Fitting a nanobody to ferrous iron transport protein A

A histidine supplies the only aromatic ring in a patch of strands and loops on ferrous iron transport protein A from Celerinatantimonas, the target of this nanobody. All structures and binding effects here are computed predictions, and none was measured.

The target sequence is: MTNQATQTGAPQTIKQMQLGNQAVIIKINGTFQQIQRIQMLGLRKGGHIKVVHGPGRRGAVVQSGGARIALGKEIIEQIEVTPINVQEDQTR

The starting nanobody is: QVQLQESGGGLVQPGGSLRLSCAASGTGANLNSAGWYRQAPGKERELVASIISGDRTSYAESVEGRFTISRDNVKNTLYLQMNSLKPEDTAMYYCRDFVTQSWGQGTQVTVSS

Co-folded model of the target and the binder:
Amino acid sequence: MTNQATQTGAPQTIKQMQLGNQAVIIKINGTFQQIQRIQMLGLRKGGHIKVVHGPGRRGAVVQSGGARIALGKEIIEQIEVTPINVQEDQTR
Amino acid sequence: QVQLQESGGGLVQPGGSLRLSCAASGTGANLNSAGWYRQAPGKERELVASIISGDRTSYAESVEGRFTISRDNVKNTLYLQMNSLKPEDTAMYYCRDFVTQSWGQGTQVTVSS
């Protein structure tokens, strides 16, 4: 258990999302190399995601823009999010 | 720390228009991924419009076609243009920066004849 996660309205990560939920990425934790790898997948602070598979023991798949991105179990714990209740995004 | 200040609320007749503004101050504030929420008396606060990465907008079904969210990237100001207002739009309106999770204090919109 992390000391900061339990004190201040513990940040929600992708691991705590449910299938179909949407959110905005607020922070990507990890080493610089891990953060760069996540960003190279197209996930960035301020970006939108929707969970399209998982989360589970093997990780999750999120949709960001037009891409589906598979995230391992460690990565879904490293990406903090703000959940949002947008109903329809179908103006693509 | 981001500080958010809403303005532009007021009393308006049904069918009227208002433009809400939310100014961000403090270091790091930009409202690049942000939204407008509203809370009517006795109801839960709900997201009515959002803008993501300064570009992608989304709206609650109840306001789509009537409200437009936009952002001025020079002034770091978020706007909500509200047209064709209805009595059910009466609420306290709050802006929120999704990245910092900051809230403004709210601006009241009252739609009544």

Numbering runs sequentially along each chain, without an antibody scheme. Each round changes the template, the best nanobody so far, and its changes carry forward only if the variant comes out ahead.

What happens on changing serine 33 to glycine in CDR1? The variant comes out far behind in the prediction. Ser33 rests against the target's Gly46 and hydrogen-bonds to its backbone. Glycine has no hydroxyl to offer, which may be why no reliable binding arrangement emerges.

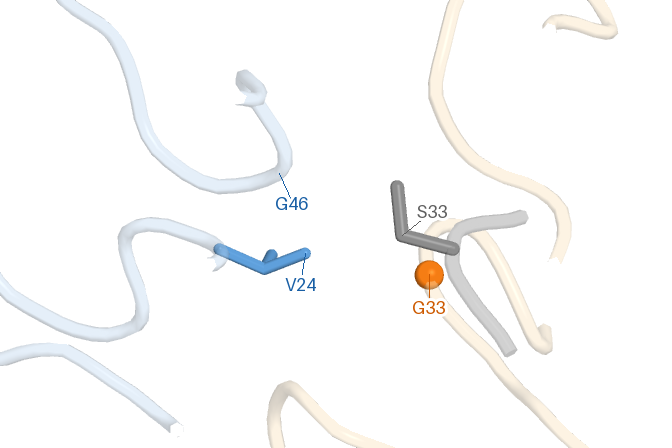
Serine 33 to glycine near target Val24 and Gly46, with the old side chain gray, the new residue orange and the target blue. Dashes in these pictures mark polar contacts in a single prediction; only those that persist from model to model count as bonds in the text.

What about serine 53 to asparagine in CDR2 with phenylalanine 98 to tyrosine in CDR3? The pair is predicted to weaken binding greatly. Ser53 only grazes target Gly46 and Gly47, while Phe98 lies against Val24 and Ile84 and hydrogen-bonds to Thr82 through its own backbone. The variant's placement is uncertain, and neither change can be blamed alone.

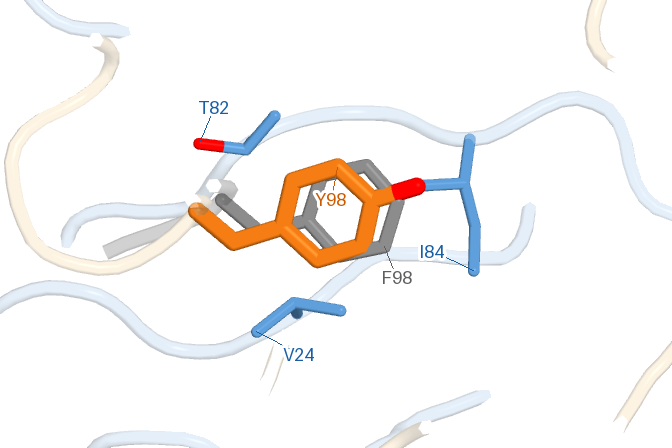
Phenylalanine 98 to tyrosine, overlaid on the earlier pose, with target Val24, Thr82 and Ile84.

How does asparagine 32 to leucine in CDR1 fare? It comes out about level in the prediction, so the template stays. Neither side chain keeps contact with the target, although the nanobody shifts and its Arg56 stops leaning on target His48.

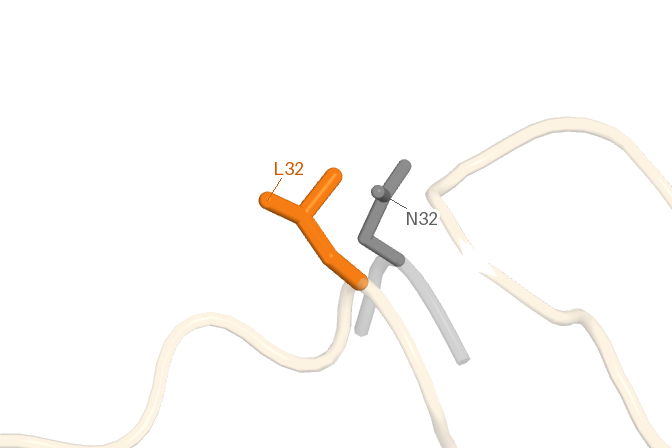
Asparagine 32 to leucine, with no target residue near enough to draw.

What follows from isoleucine 52 to leucine and serine 58 to asparagine in CDR2, plus valine 99 to isoleucine and glutamine 101 to arginine in CDR3? The set is computed to be highly unfavorable. In the template, Ile52 meets target Gly47 and His48, Val99 meets Lys45, and Gln101 touches Ile26 and hydrogen-bonds to Thr82. With no dependable structure for the variant, the cause stays open.

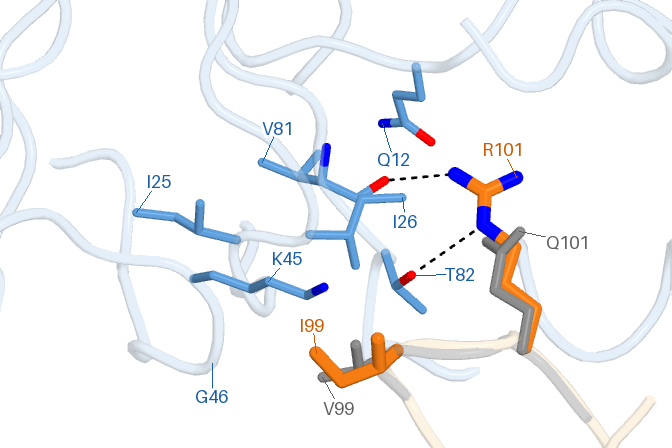
Glutamine 101 to arginine and valine 99 to isoleucine near target Ile26, Lys45 and Thr82.

And asparagine 30 to aspartate in CDR1 with serine 53 to asparagine? This round comes out behind in the prediction, with no clear docking. Asn30 has no lasting contact, and Ser53 merely brushes target Gly46 and Gly47. Asparagine might crowd those glycines, but it is not tested alone.

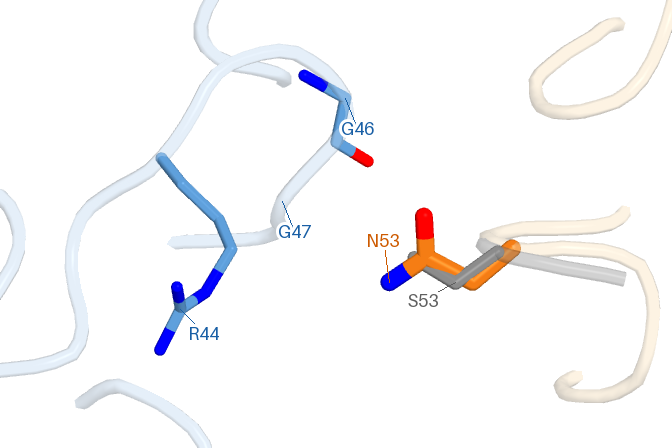
Serine 53 to asparagine beside target Arg44, Gly46 and Gly47.

What of alanine 29 to serine, glycine 54 to tyrosine, serine 58 to aspartate and glutamine 101 to glutamate, spanning all three CDRs? Binding is predicted to weaken sharply, and the complex is unresolved. Of the original residues, only Gln101 steadily touches the target, at Ile26 and Thr82. A charge beside nonpolar Ile26 could be costly, though the other changes may contribute.

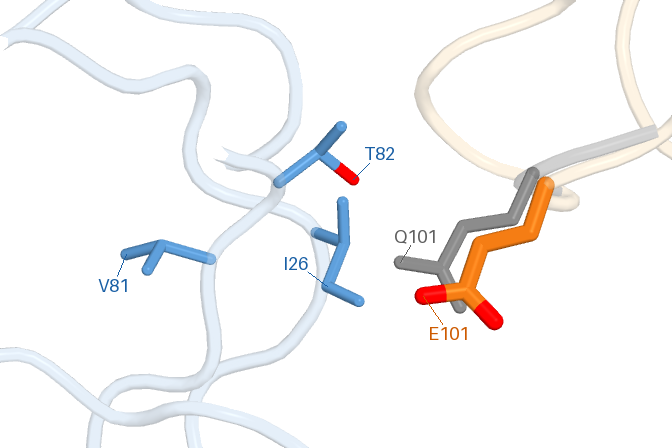
Glutamine 101 to glutamate, overlaid on the earlier pose, with target Ile26, Val81 and Thr82.

What does serine 58 to leucine do alone? It is computed to be strongly unfavorable. Ser58 has no steady partner to lose and the variant cannot be placed reliably, so the contacts offer no explanation.

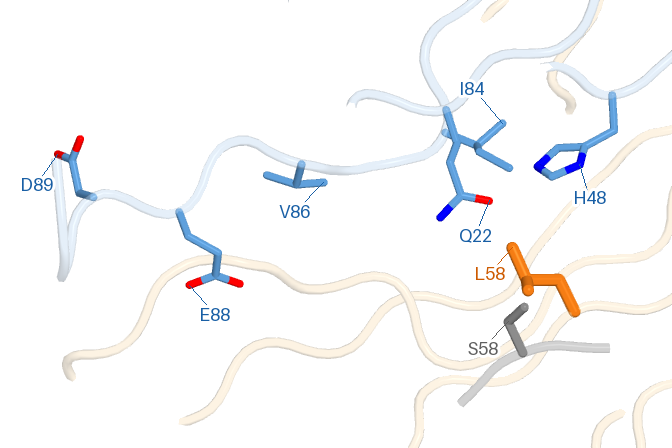
Serine 58 to leucine near target Gln22, His48 and Ile84.

What if asparagine 32 to leucine, serine 58 to leucine, phenylalanine 98 to tyrosine and valine 99 to isoleucine come together? The combination comes out ahead in the prediction and becomes the template. Leu58 now reaches target His48, Tyr98 adds packing against Thr82 to the old ring's contacts, and Ile99 covers Ile26 as well as Lys45. Leu32 still lacks a steady partner.

The nanobody also shifts, so that its Arg96 hydrogen-bonds to the backbone of target Pro83 while its Arg56 leaves His48. Broader packing plausibly helps. Each change has already appeared in a discarded variant, which suggests that its value depends on its neighbors.

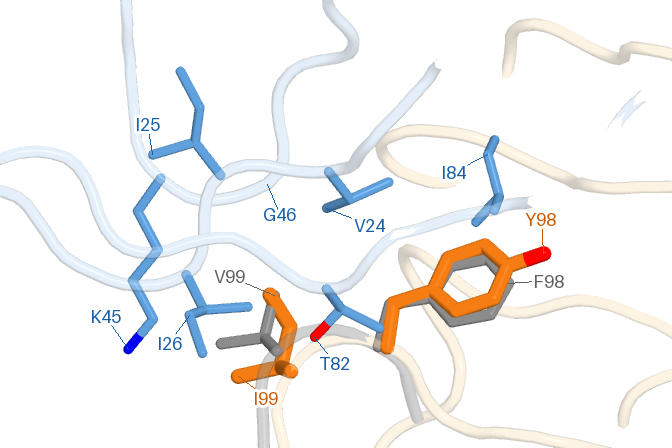
Phenylalanine 98 to tyrosine and valine 99 to isoleucine with target Val24, Ile26, Lys45, Thr82 and Ile84.

How does returning isoleucine 99 to valine turn out? It is predicted to weaken binding greatly, leaving no trustworthy arrangement. Valine is one carbon smaller and may fail to span target Ile26 and Lys45. This single change shows that the template relies on Ile99.

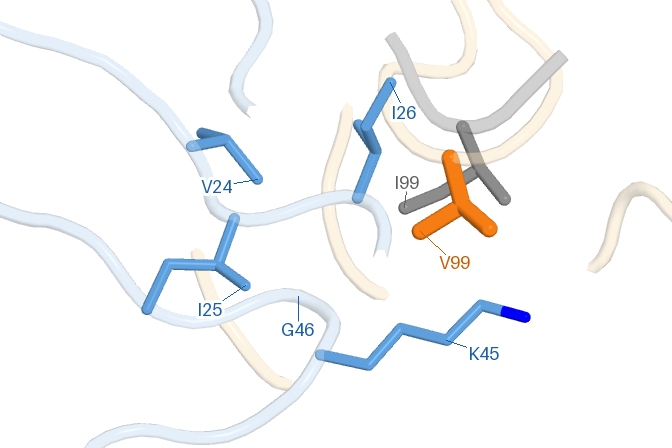
Isoleucine 99 to valine beside target Ile26 and Lys45.

What comes of serine 33 to asparagine, serine 53 to glycine, tyrosine 98 to tryptophan and isoleucine 99 to methionine? The variant falls far behind in the prediction and has no settled position. Both serines hydrogen-bond to the backbone of target Gly46 in this template, while Tyr98 and Ile99 cover the nearby nonpolar surface. Too much is disturbed to single out a cause.

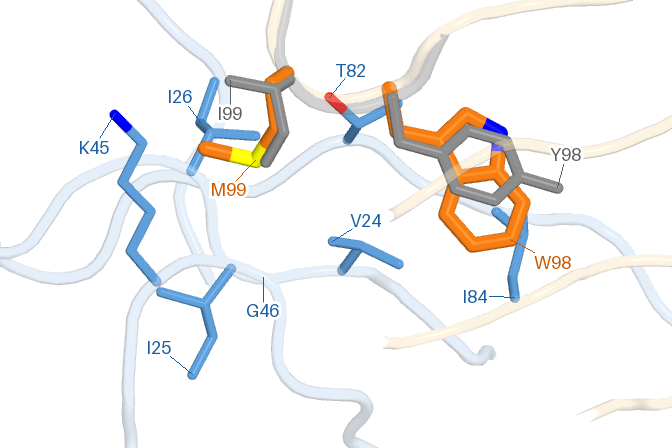
Tyrosine 98 to tryptophan and isoleucine 99 to methionine, overlaid on the earlier pose, with target Val24, Ile26, Lys45 and Ile84.

How about serine 53 to threonine with glycine 54 to aspartate? This CDR2 pair is computed to be favorable, and both changes enter the template. Thr53 presses against target Gly46 where serine made a hydrogen bond, and the nanobody's Ser33 gains packing against Val24 and Gly46. Position 54 has no steady contact before or after. Threonine's extra methyl may tighten the fit, but the credit cannot be divided.

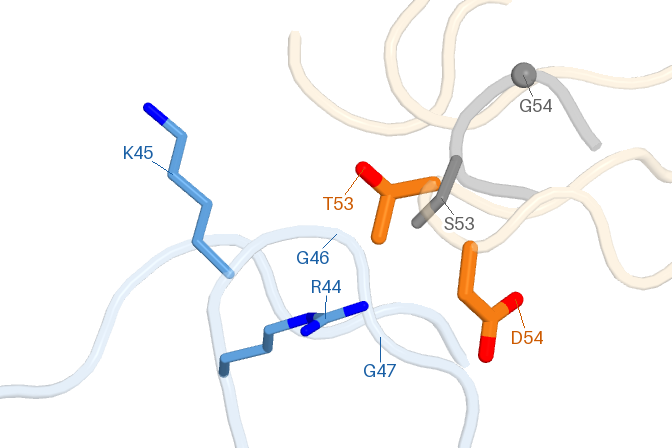
Serine 53 to threonine and glycine 54 to aspartate near target Arg44, Lys45, Gly46 and Gly47.

Where does tyrosine 98 to asparagine lead? It comes out far behind in the prediction, without a convincing complex. A short polar amide probably cannot replace a ring spread across target Val24, Thr82 and Ile84.

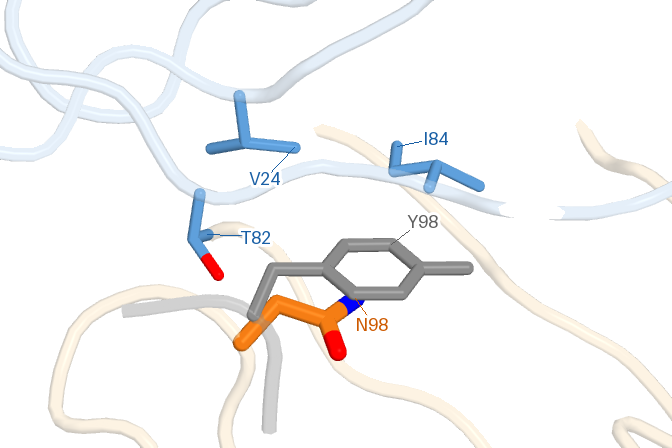
Tyrosine 98 to asparagine with target Val24, Thr82 and Ile84.

What is the effect of leucine 58 to glutamine? It is predicted to weaken binding considerably. Packing against target His48 gives way to hydrogen bonds with Gln22 and His48. The nanobody's Tyr37 and Trp103 reach target Val86, but its Ile52 loses Gly47. The new bonds may not repay the cost of stripping water from an amide.

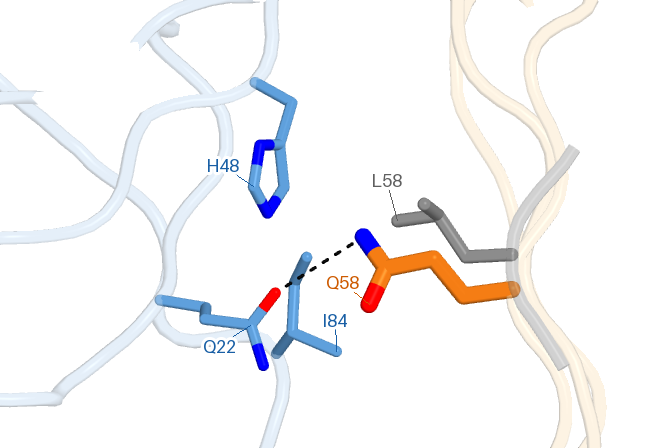
Leucine 58 to glutamine among target Gln22, His48 and Ile84.

And serine 33 to valine with tyrosine 98 to proline? Together they are computed to be very unfavorable, and the docking is uncertain. Valine lacks the hydroxyl that bonds to target Gly46. Proline removes both the aromatic ring and the backbone NH, potentially upsetting the bond to target Thr82. Either could be responsible.

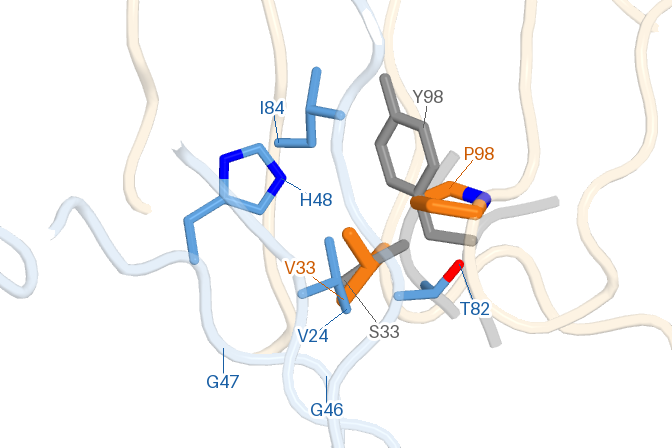
Tyrosine 98 to proline and serine 33 to valine near target Val24, Gly46, Thr82 and Ile84.

What happens with threonine 53 to tryptophan and, in CDR3, arginine 96 to tryptophan? The pair comes out far behind in the prediction, with no reliable fit. Thr53 sits close against target Gly46, and Arg96 bonds to the backbone of target Pro83. Bulky rings might crowd the first site and forfeit the bond at the second.

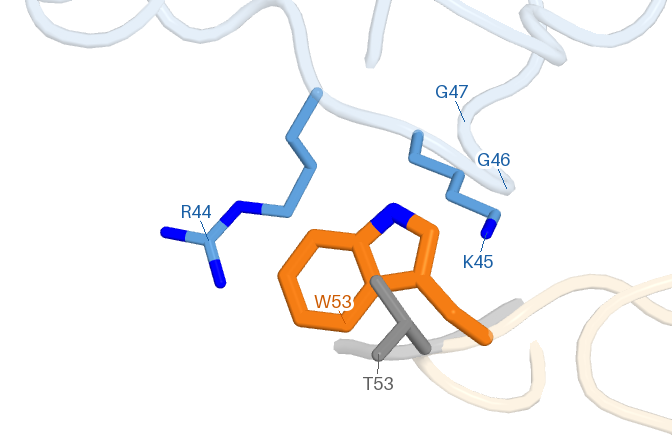
Threonine 53 to tryptophan beside target Lys45, Gly46 and Gly47.

How do aspartate 54 to serine and tyrosine 98 to leucine compare with the template? They are predicted to weaken binding greatly. Position 54 still has no steady partner, while Leu98 keeps target Thr82 and Ile84 but misses Val24. The nanobody shifts, losing Ser33's packing against Gly46, Ile52's against Gly47 and Arg96's bond to Pro83. A hydrogen bond from its Thr53 to Gly46 and new contacts with target Val86 and Gln87 apparently do not compensate.

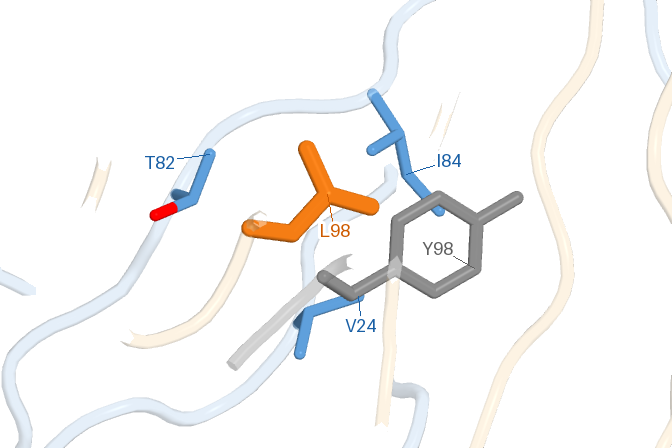
Tyrosine 98 to leucine with target Val24, Thr82 and Ile84.

What does isoleucine 52 to phenylalanine bring? It is predicted to strengthen binding and is kept. Ile52 touches target Gly47 and His48, whereas Phe52 spans Val24, His48 and Ile84. The nanobody's Thr53 also gains a backbone-to-backbone hydrogen bond with Gly46. The broad ring seems to join the histidine contact to the nonpolar patch beneath the nanobody's Tyr98.

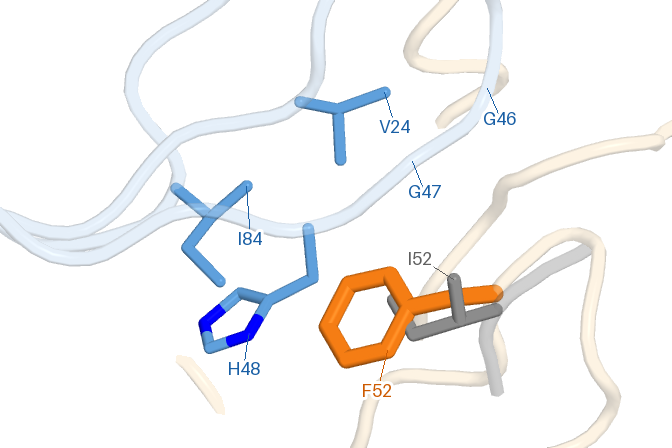
Isoleucine 52 to phenylalanine among target Val24, Gly46, His48 and Ile84.

Which design is best overall? It is this last template, which comes out far ahead of the start in the prediction and has a confidently modelled interface. It carries Leu32, Phe52, Thr53, Asp54, Leu58, Tyr98 and Ile99.

Its sequence is: QVQLQESGGGLVQPGGSLRLSCAASGTGANLLSAGWYRQAPGKERELVASIFTDDRTLYAESVEGRFTISRDNVKNTLYLQMNSLKPEDTAMYYCRDYITQSWGQGTQVTVSS

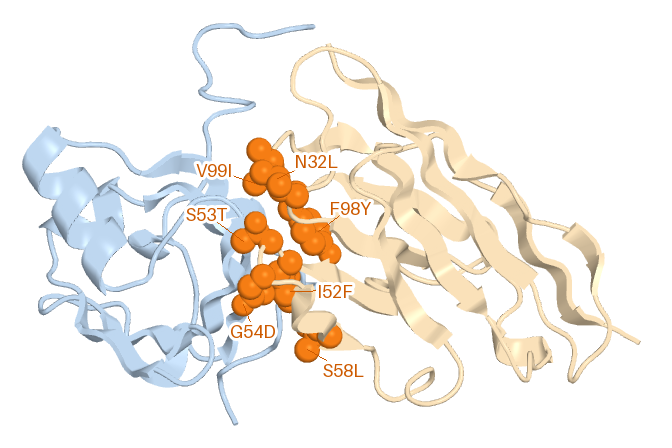
The final complex, with the target pale blue, the nanobody pale orange and side chains that differ from the start as orange spheres.

What does this target want from a binder? The predictions favor aromatic rings over its Val24 and Ile84, supplied by the nanobody's Phe52 and Tyr98, with Ile99 spanning its Ile26 and Lys45. Beside target Gly46 they favor small hydroxyl-bearing residues, Ser33 and Thr53. The nanobody's Gln101, Arg96 and framework Tyr37 add hydrogen bonds to target Thr82 and the backbones of Pro83 and Ile84, respectively, and framework Leu47 rests against Ile84.

The predictions disfavor removing the hydroxyl at binder position 33, trading the ring at 98 for a small polar group, or shortening Ile99. Bulky residues at 53 also look risky, though they appear only alongside other changes. Leucine is preferred to glutamine at 58, yet it is unfavorable alone in the starting nanobody and is not among the final contacts, so its value appears to depend on the surrounding fit.